# A two-helix minibinder against a cytosolic protein

The starting design was a 65-residue minibinder that laid two helices against the helices of its target, a cytosolic protein or possibly one domain of it.

Target sequence: MALSIRNIKQQGNQIAELLPRIEIIQQLGNALLLADNAGADSTVLHHQTKQAFSVIFEMTEQLYKDLDLIACKLINCDDDKELEVIKRHDTTRI

Starting design: MSREEIKKKFKEDQEEVSEDLEAFKKSYKAFMSGSGITIAEVLPPLDKLLRHAIRFVIELLRELI

Predicted starting complex, target first:
Amino acid sequence: MALSIRNIKQQGNQIAELLPRIEIIQQLGNALLLADNAGADSTVLHHQTKQAFSVIFEMTEQLYKDLDLIACKLINCDDDKELEVIKRHDTTRI
Amino acid sequence: MSREEIKKKFKEDQEEVSEDLEAFKKSYKAFMSGSGITIAEVLPPLDKLLRHAIRFVIELLRELI
């Protein structure tokens, strides 16, 4: 499949979308740490903490999978030759 | 940067984030098994992973835009 300028911009948008997802995971982790520092010791809070952390882990794994897939398309994938051709055709090389 | 240098840098970032994920996964599993690891001990590997992921995303965007 040939990479067009339109396809490159679409991948850039998908990559940029990862930043808000990373921020959400950071904020969830910070909220969890703040709850722990507030001295919540009950068995119920321990259970809720484990559930919250499992959500953080799932989001982190999915983030990695999405990032890895995009990176593979740009680094070693079948698109490598097609991307190179598109860039060489439309731009002066440095 | 040349195209080959860019691809090498992306591979290094990809490996770094993969290693960070494995470290976080180990801490996560220890926490979930009730081994006595605290939230404060589990979060640093996650923070490291997320910081490296942000850097990698920014580098990818820089090369595409």

The binder's first helix ran from target Ile75 past Tyr64, Phe57 and Phe53, mixing aromatic packing with polar links. Its second helix returned along a largely aliphatic strip, from target Leu33 to Ile8.

Every verdict on binding came from a predicted interface; structures and outcomes alike were computed, not measured. Each trial edited the best design so far, the incumbent. Residues below are the binder's unless assigned to the target.

## Trial 1: p.Phe10Trp/p.Ile39Leu/p.Leu60Pro

Phe10 rested on target Ile75, Ile39 among target Leu32, Leu33, Asp36 and Thr49, and Leu60 on target Ile15. Predicted binding deteriorated sharply, and no reliable pose emerged. Proline, lacking a backbone amide hydrogen, probably disrupted the second helix, though its effect was not isolated.

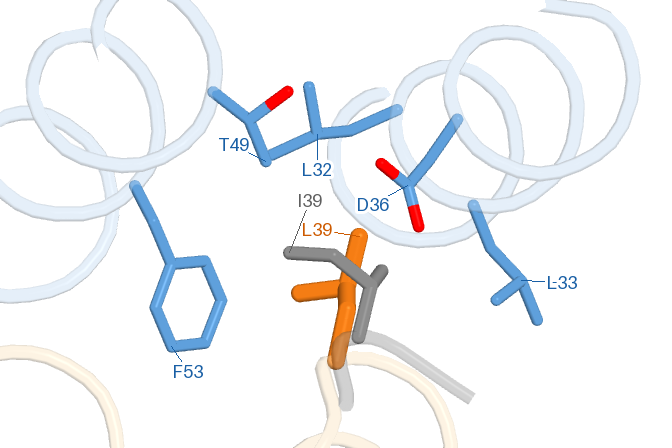
The p.Ile39Leu edit, with the old side chain gray, the new one orange, and target Leu32, Leu33, Asp36 and Thr49 blue. The close-ups each come from a single predicted structure, whose polar contacts are dashed; some don't hold up in repeat predictions, and the text doesn't count them.

## Trial 2: p.Phe31Ile/p.Ile39Trp

Phe31 lay against target Lys50 and Phe53, and Ile39 in its niche by target Leu32. The variant's computed affinity fell far below the incumbent's, and its position became uncertain. Isoleucine may have been a poor substitute for a flat ring, or tryptophan too large for the niche.

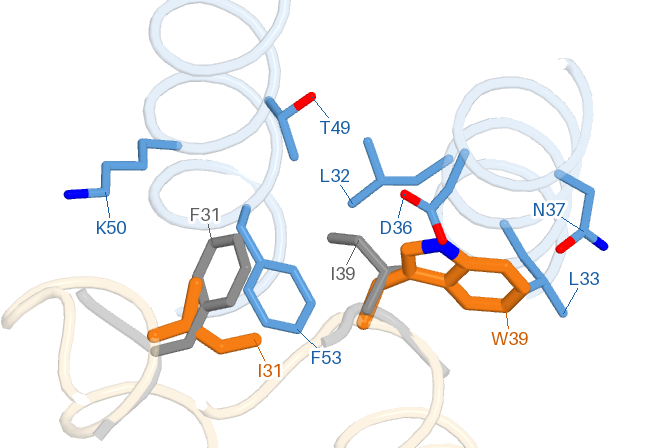
The p.Phe31Ile/p.Ile39Trp variant laid onto the earlier pose, near target Leu32, Leu33, Lys50 and Phe53.

## Trial 3: p.Tyr28Trp/p.Leu46Lys

Tyr28 covered target Phe53, Ser54 and Phe57, while Leu46 met target Ile25. Following these edits, the target was expected to be bound far less well. No trustworthy complex was obtained. Burying lysine's charge was a likely cost, although the larger indole may also have fitted badly.

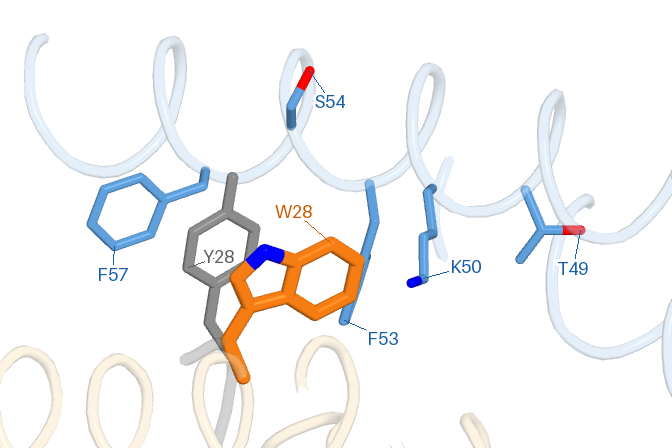
The p.Tyr28Trp edit laid onto the earlier pose, beside target Phe53, Ser54 and Phe57.

## Trial 4: p.Lys7Asn/p.Leu21Val/p.Leu49Tyr

Lys7, Leu21 and Leu49 touched target Ile75, Tyr64 and Thr60, respectively. Against the incumbent, modelled binding was judged far worse. Asn7 only grazed the target, Val21 still reached target Tyr64, and Tyr49 met target Thr60 and Leu63 while hydrogen-bonding to the target backbone. Shortening two side chains perhaps cost more than tyrosine returned.

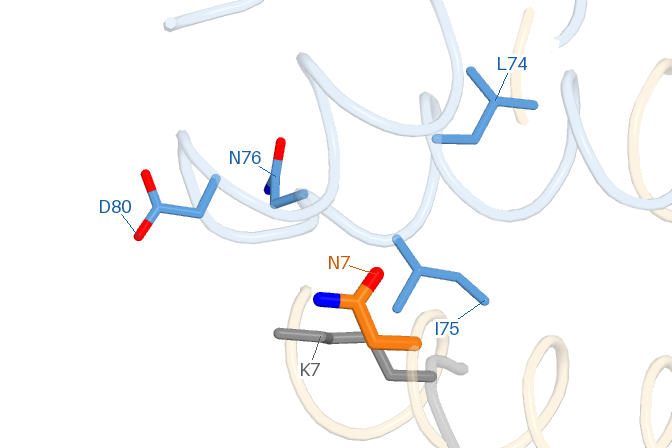
The p.Lys7Asn edit beside target Leu74, Ile75 and Asn76.

## Trial 5: p.Phe31Glu/p.Ala40Tyr

Phe31 leaned on target Lys50 and Phe53, whereas Ala40 merely brushed target Leu33. Predicted binding deteriorated greatly, leaving no dependable pose. Glutamate can pair with lysine, but probably could not replace the ring's nonpolar surface; added bulk at position 40 was another possible cause.

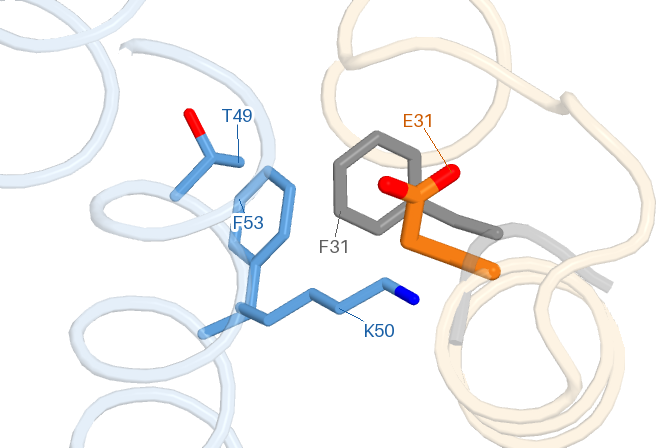
The p.Phe31Glu edit near target Thr49, Lys50 and Phe53.

## Trial 6: p.Ser18Thr/p.Leu60Met

Ser18 sat against target Tyr64, and Leu60 against target Ile15. Computed affinity rose, and this variant became the incumbent. Thr18 kept its packing and added a hydrogen bond to target Tyr64. Met60 spanned target Ile15 and Leu74, the latter now also touched by Phe10. Methionine's flexible reach plausibly suited the space between these target helices, but either edit could have supplied the gain.

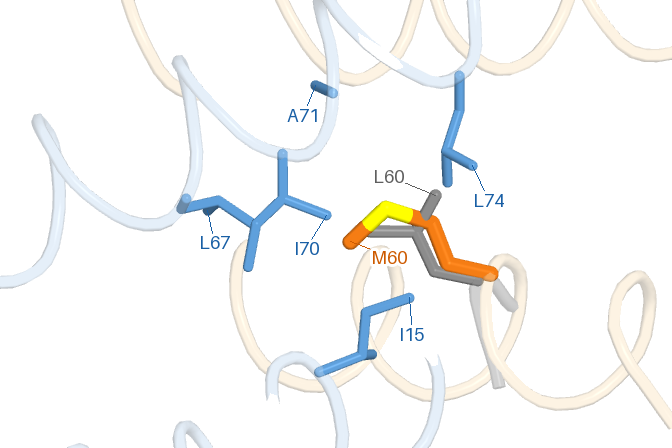
The p.Leu60Met edit among target Ile15, Ala71 and Leu74.

## Trial 7: p.Ile39Thr/p.Ala53Ile

Ile39 contacted target Leu32, Leu33, Asp36, Thr49 and Phe53; Ala53 scarcely reached target Ile22 and Leu67. The target was expected to be bound about as well as before, and the incumbent stayed. Thr39 let go of target Leu33 and Thr49, while Ile53 engaged target Ile22, Leu63 and Leu67. Loss and gain may have cancelled.

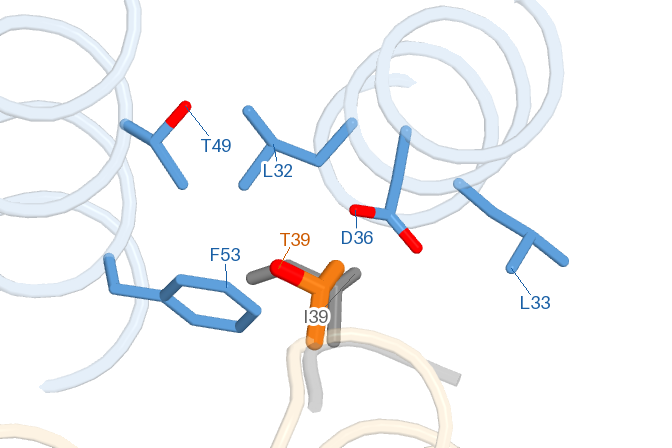
The p.Ile39Thr edit beside target Leu32, Leu33, Asp36 and Phe53.

## Trial 8: p.Lys7Glu/p.Gln14Ile/p.Phe31Asn

Lys7 and Gln14 touched target Ile75, Gln14 also hydrogen-bonded to target Asp68, and Phe31 met target His46, Lys50 and Phe53. Modelled binding was judged far worse, with no credible placement. Every Phe31 replacement so far had ended this way, suggesting that the ring mattered. However, isoleucine also removed a hydrogen-bond donor, and glutamate brought negative charge near an acidic target loop.

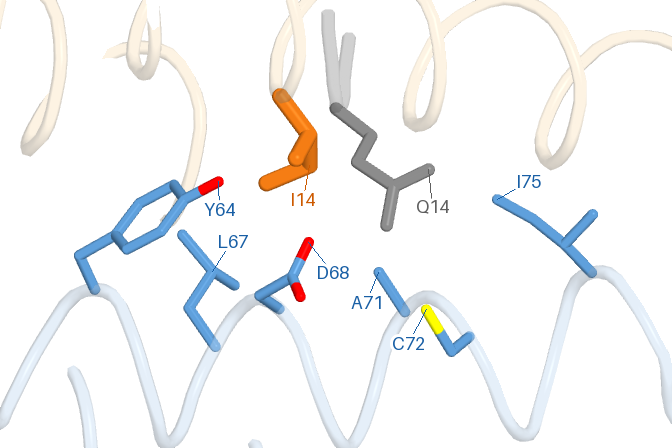
The p.Gln14Ile edit laid onto the earlier pose, near target Asp68, Ala71 and Ile75.

## Trial 9: p.Leu21Ala/p.Lys25Asn/p.Phe56Ser

Leu21 met target Tyr64, Lys25 lay on target Phe57 and paired with target Glu61, and Phe56 covered target Leu67 and Ala71. Predicted binding deteriorated steeply. Ala21 kept its partner, but Asn25 lost the salt bridge, Ser56 made no lasting contact, and Gln14 lost its hydrogen bond. Shrinking all three probably left the interface underfilled.

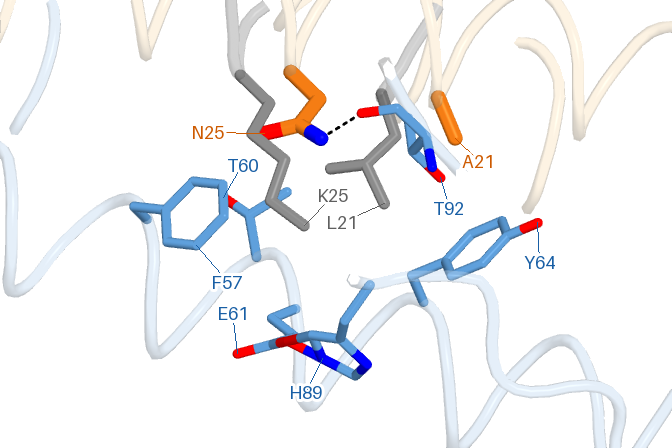
The p.Leu21Ala/p.Lys25Asn edits facing target Phe57, Glu61 and Tyr64.

## Trial 10: p.Met32Gln/p.Leu46Gln/p.Leu61Tyr

Met32 engaged target Lys50, Leu46 target Ile25 and Thr60, and Leu61 target Gly12, Ile15 and Ala16. Computed affinity fell far below the incumbent's, and the pose shifted. Gln32 hydrogen-bonded to the backbone of target Lys50, Gln46 bonded to target Thr60, and Tyr61 reached target Ile8. As with lysine, a polar group at position 46 seemed a poor exchange for leucine, though tyrosine's bulk could also have displaced the helix.

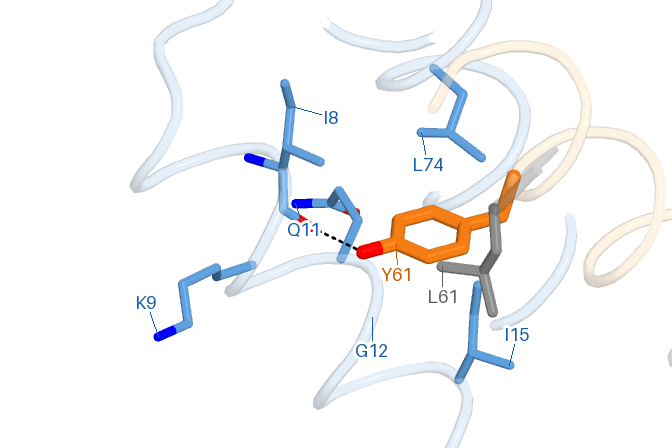
The p.Leu61Tyr edit near target Ile8, Gly12 and Ile15, with the old binder laid onto the new pose.

## Trial 11: p.Val17Ile/p.Thr18Ser/p.Leu64Ile

Val17 and Thr18 contacted target Tyr64, and Leu64 target Gln11 and Ile15. The target was expected to be bound about as well as by the incumbent, which was retained. Ile17 and Ser18 both touched target Tyr64, though the hydrogen bond vanished, and Ile64 added target Leu74. That bond was apparently dispensable, or offset by new packing.

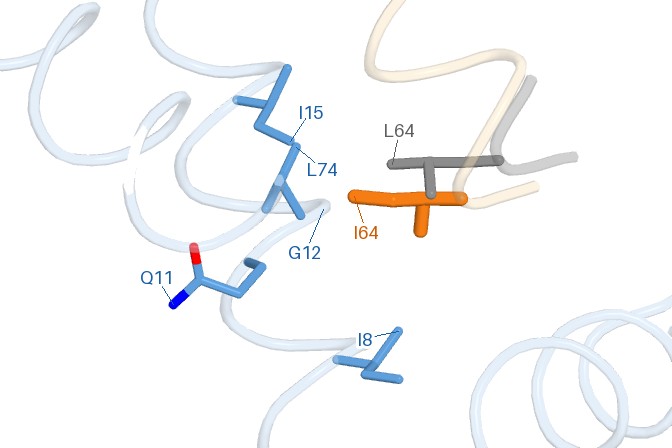
The p.Leu64Ile edit among target Gln11, Ile15 and Leu74.

## Trial 12: p.Arg3Ser/p.Met32Gln

Arg3 formed a salt bridge with target Asp79; Met32 held target Lys50 through packing and a backbone hydrogen bond. Modelled binding was judged roughly equivalent, and neither edit was kept. Ser3 had no stable partner, and Gln32 only skimmed target Lys50 and Ser54. The lost contacts, at opposite ends of the interface, probably contributed little.

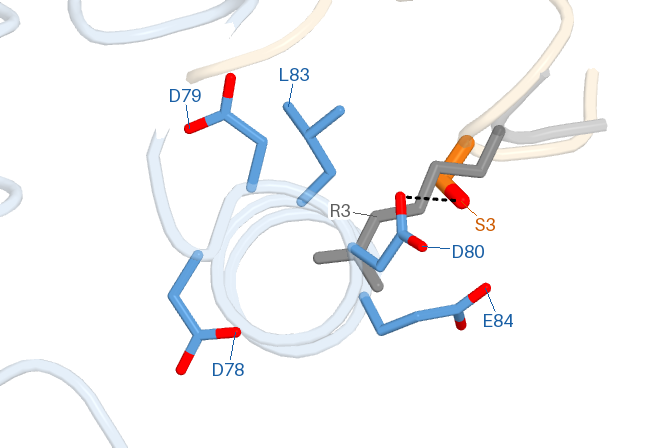
The p.Arg3Ser edit near target Asp78, Asp79 and Asp80.

## Trial 13: p.Leu21Phe/p.Gly34Asp/p.Phe56Leu

Leu21 touched target Tyr64, Gly34 in the loop grazed target Lys50, and Phe56 met target Leu67 and Ala71. Predicted binding remained comparable, so the incumbent stood. Phe21 spread across target Phe57, Thr60, Glu61 and Tyr64, while Asp34 paired with target Lys50 and hydrogen-bonded to target His46. Leu56 lost target Ala71 and Lys25 its salt bridge, perhaps balancing those gains.

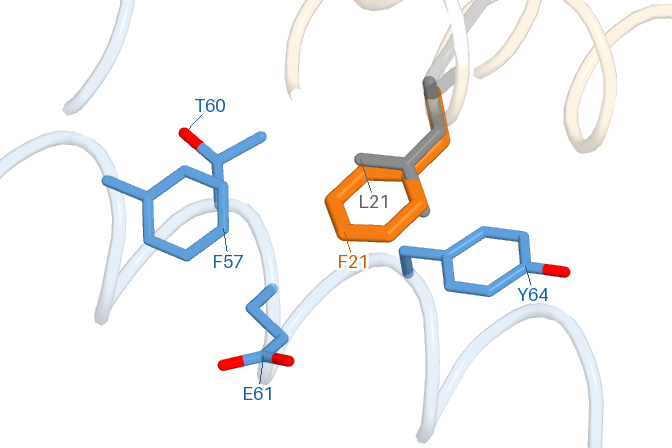
The p.Leu21Phe edit against target Phe57, Thr60, Glu61 and Tyr64.

## Trial 14: p.Phe56Tyr/p.Val57Trp

Phe56 faced target Leu67 and Ala71, and Val57 nestled among target Ile15, Leu18 and Leu19. Computed affinity fell drastically, and the binder could not be placed with confidence. Tryptophan probably overfilled a valine-sized space, and tyrosine's hydroxyl may have lacked a partner.

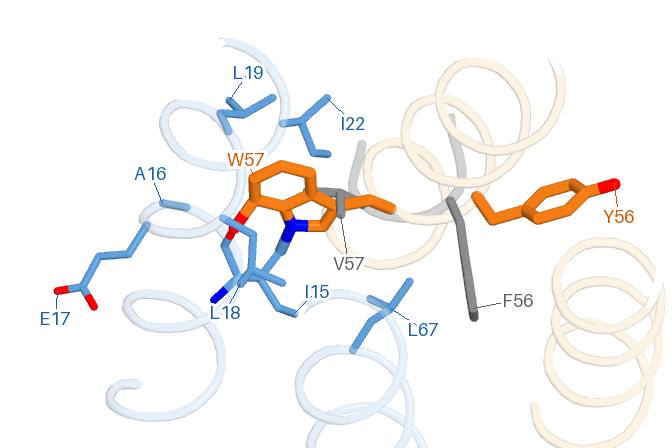
The p.Phe56Tyr/p.Val57Trp edits near target Ile15, Leu18, Leu19 and Leu67.

## Trial 15: p.Gln14Tyr/p.Leu61Met

Gln14 bonded to target Asp68 and touched target Ile75; Leu61 covered target Gly12, Ile15 and Ala16. The target was expected to be bound less well than by the incumbent. Tyr14 still hydrogen-bonded to target Asp68 and traded target Ile75 for Tyr64, Leu67 and Ala71, while Met61 lost target Gly12. These contacts did not readily explain the decline.

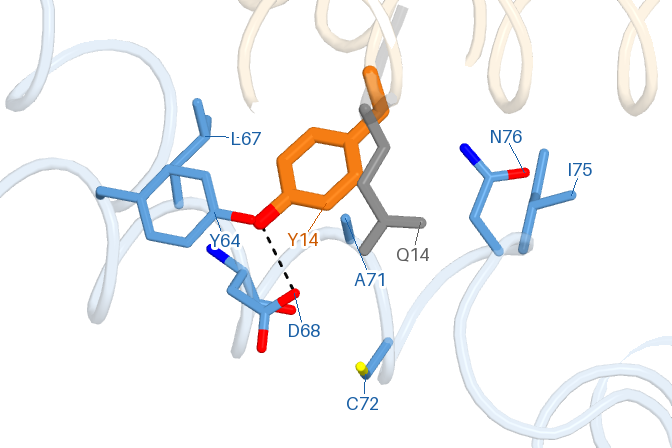
The p.Gln14Tyr edit beside target Tyr64, Leu67, Asp68 and Ala71.

## Trial 16: p.Ile6Gln/p.Glu16Gln/p.Met32Gln

Ile6 and Glu16 had no persistent target contact, while Met32 lay against target Lys50. Modelled binding was judged better, and all three edits entered the incumbent. Gln6 and Gln16 stayed off the interface, and Gln32 hydrogen-bonded to the backbone of target Lys50. Arg3 gained contacts with target Ile75 and Asp78, and Lys7 a salt bridge with target Asp79, although Phe10, Thr18 and Phe56 lost some packing.

Since p.Met32Gln had already appeared without improvement, the other edits may have helped indirectly, perhaps by removing negative charge from a binder facing an acidic surface.

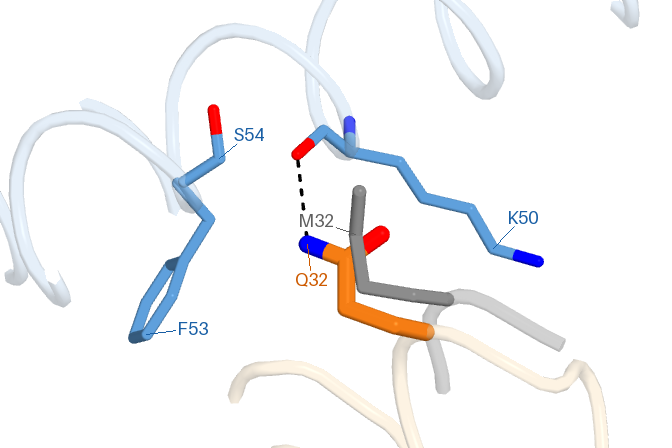
The p.Met32Gln edit near target Lys50, Phe53 and Ser54.

## Trial 17: p.Phe10Tyr/p.Leu64Ile

Phe10 rested on target Ile75, and Leu64 now on target Leu74 and Cys77. Predicted binding deteriorated severely. Tyr10 added target Leu74, Ile64 moved to target Ile8 and Ile15, and Arg3 and Gln32 lost their recently gained contacts. Because p.Leu64Ile had been tolerated earlier, the new hydroxyl beside nonpolar residues was a plausible cause, but position 64 had also changed partners since then.

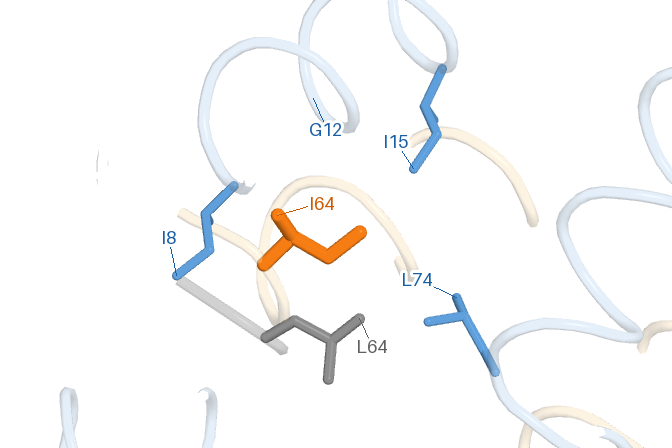
The p.Leu64Ile edit near target Ile8, Ile15 and Leu74, with the old binder laid onto the new pose.

## The resulting design

The best design came from trial 16 and carried p.Ile6Gln/p.Glu16Gln/p.Ser18Thr/p.Met32Gln/p.Leu60Met. Its interface was modelled with confidence, and its predicted binding was far better than the starting design's.

Final sequence: MSREEQKKKFKEDQEQVTEDLEAFKKSYKAFQSGSGITIAEVLPPLDKLLRHAIRFVIEMLRELI

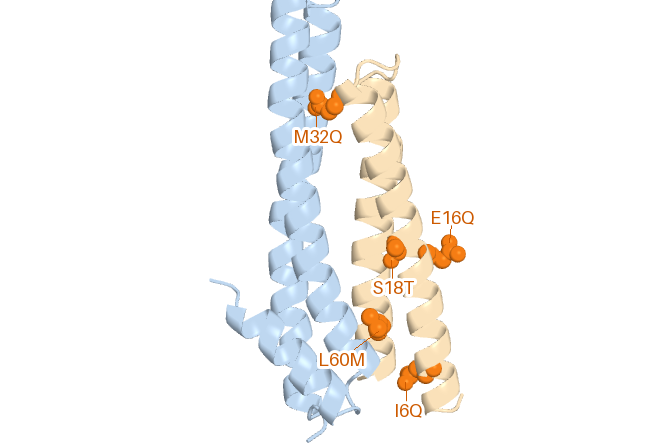
The final complex, with the target pale blue, the binder pale orange, and side chains differing from the start as orange spheres.

## What the target wants from a binder

The predictions favored a closely fitted nonpolar core, although edits always came in groups and each positional preference was an inference. On the first helix, that meant aromatic Phe24, Tyr28 and Phe31 around target Phe53 and Phe57, Phe10 against target Ile75, and leucine or phenylalanine at position 21. On the second, it meant aliphatic side chains at positions 43, 46, 50, 54, 57 and 61, a substantial hydrophobe at 56, and a compact residue at 39. Flexible Met60 ended against target Ala71, Leu74 and Ile75.

Around that core, the favored design placed Gln14 by target Asp68, Thr18 by target Tyr64, Gln32 by target Lys50, and basic Arg3 and Lys7 by the acidic target loop, though Arg3 had seemed dispensable earlier. Neutral glutamines occupied positions 6 and 16, off the interface.

The predictions disfavored variants that removed the Phe31 ring, put polar groups at 46 or proline within a helix, shortened several packing residues together, or placed larger aromatics at 10, 39, 57 or 61. Extra contacts alone did not ensure better predicted binding; the gains came with modest substitutions that left the core intact.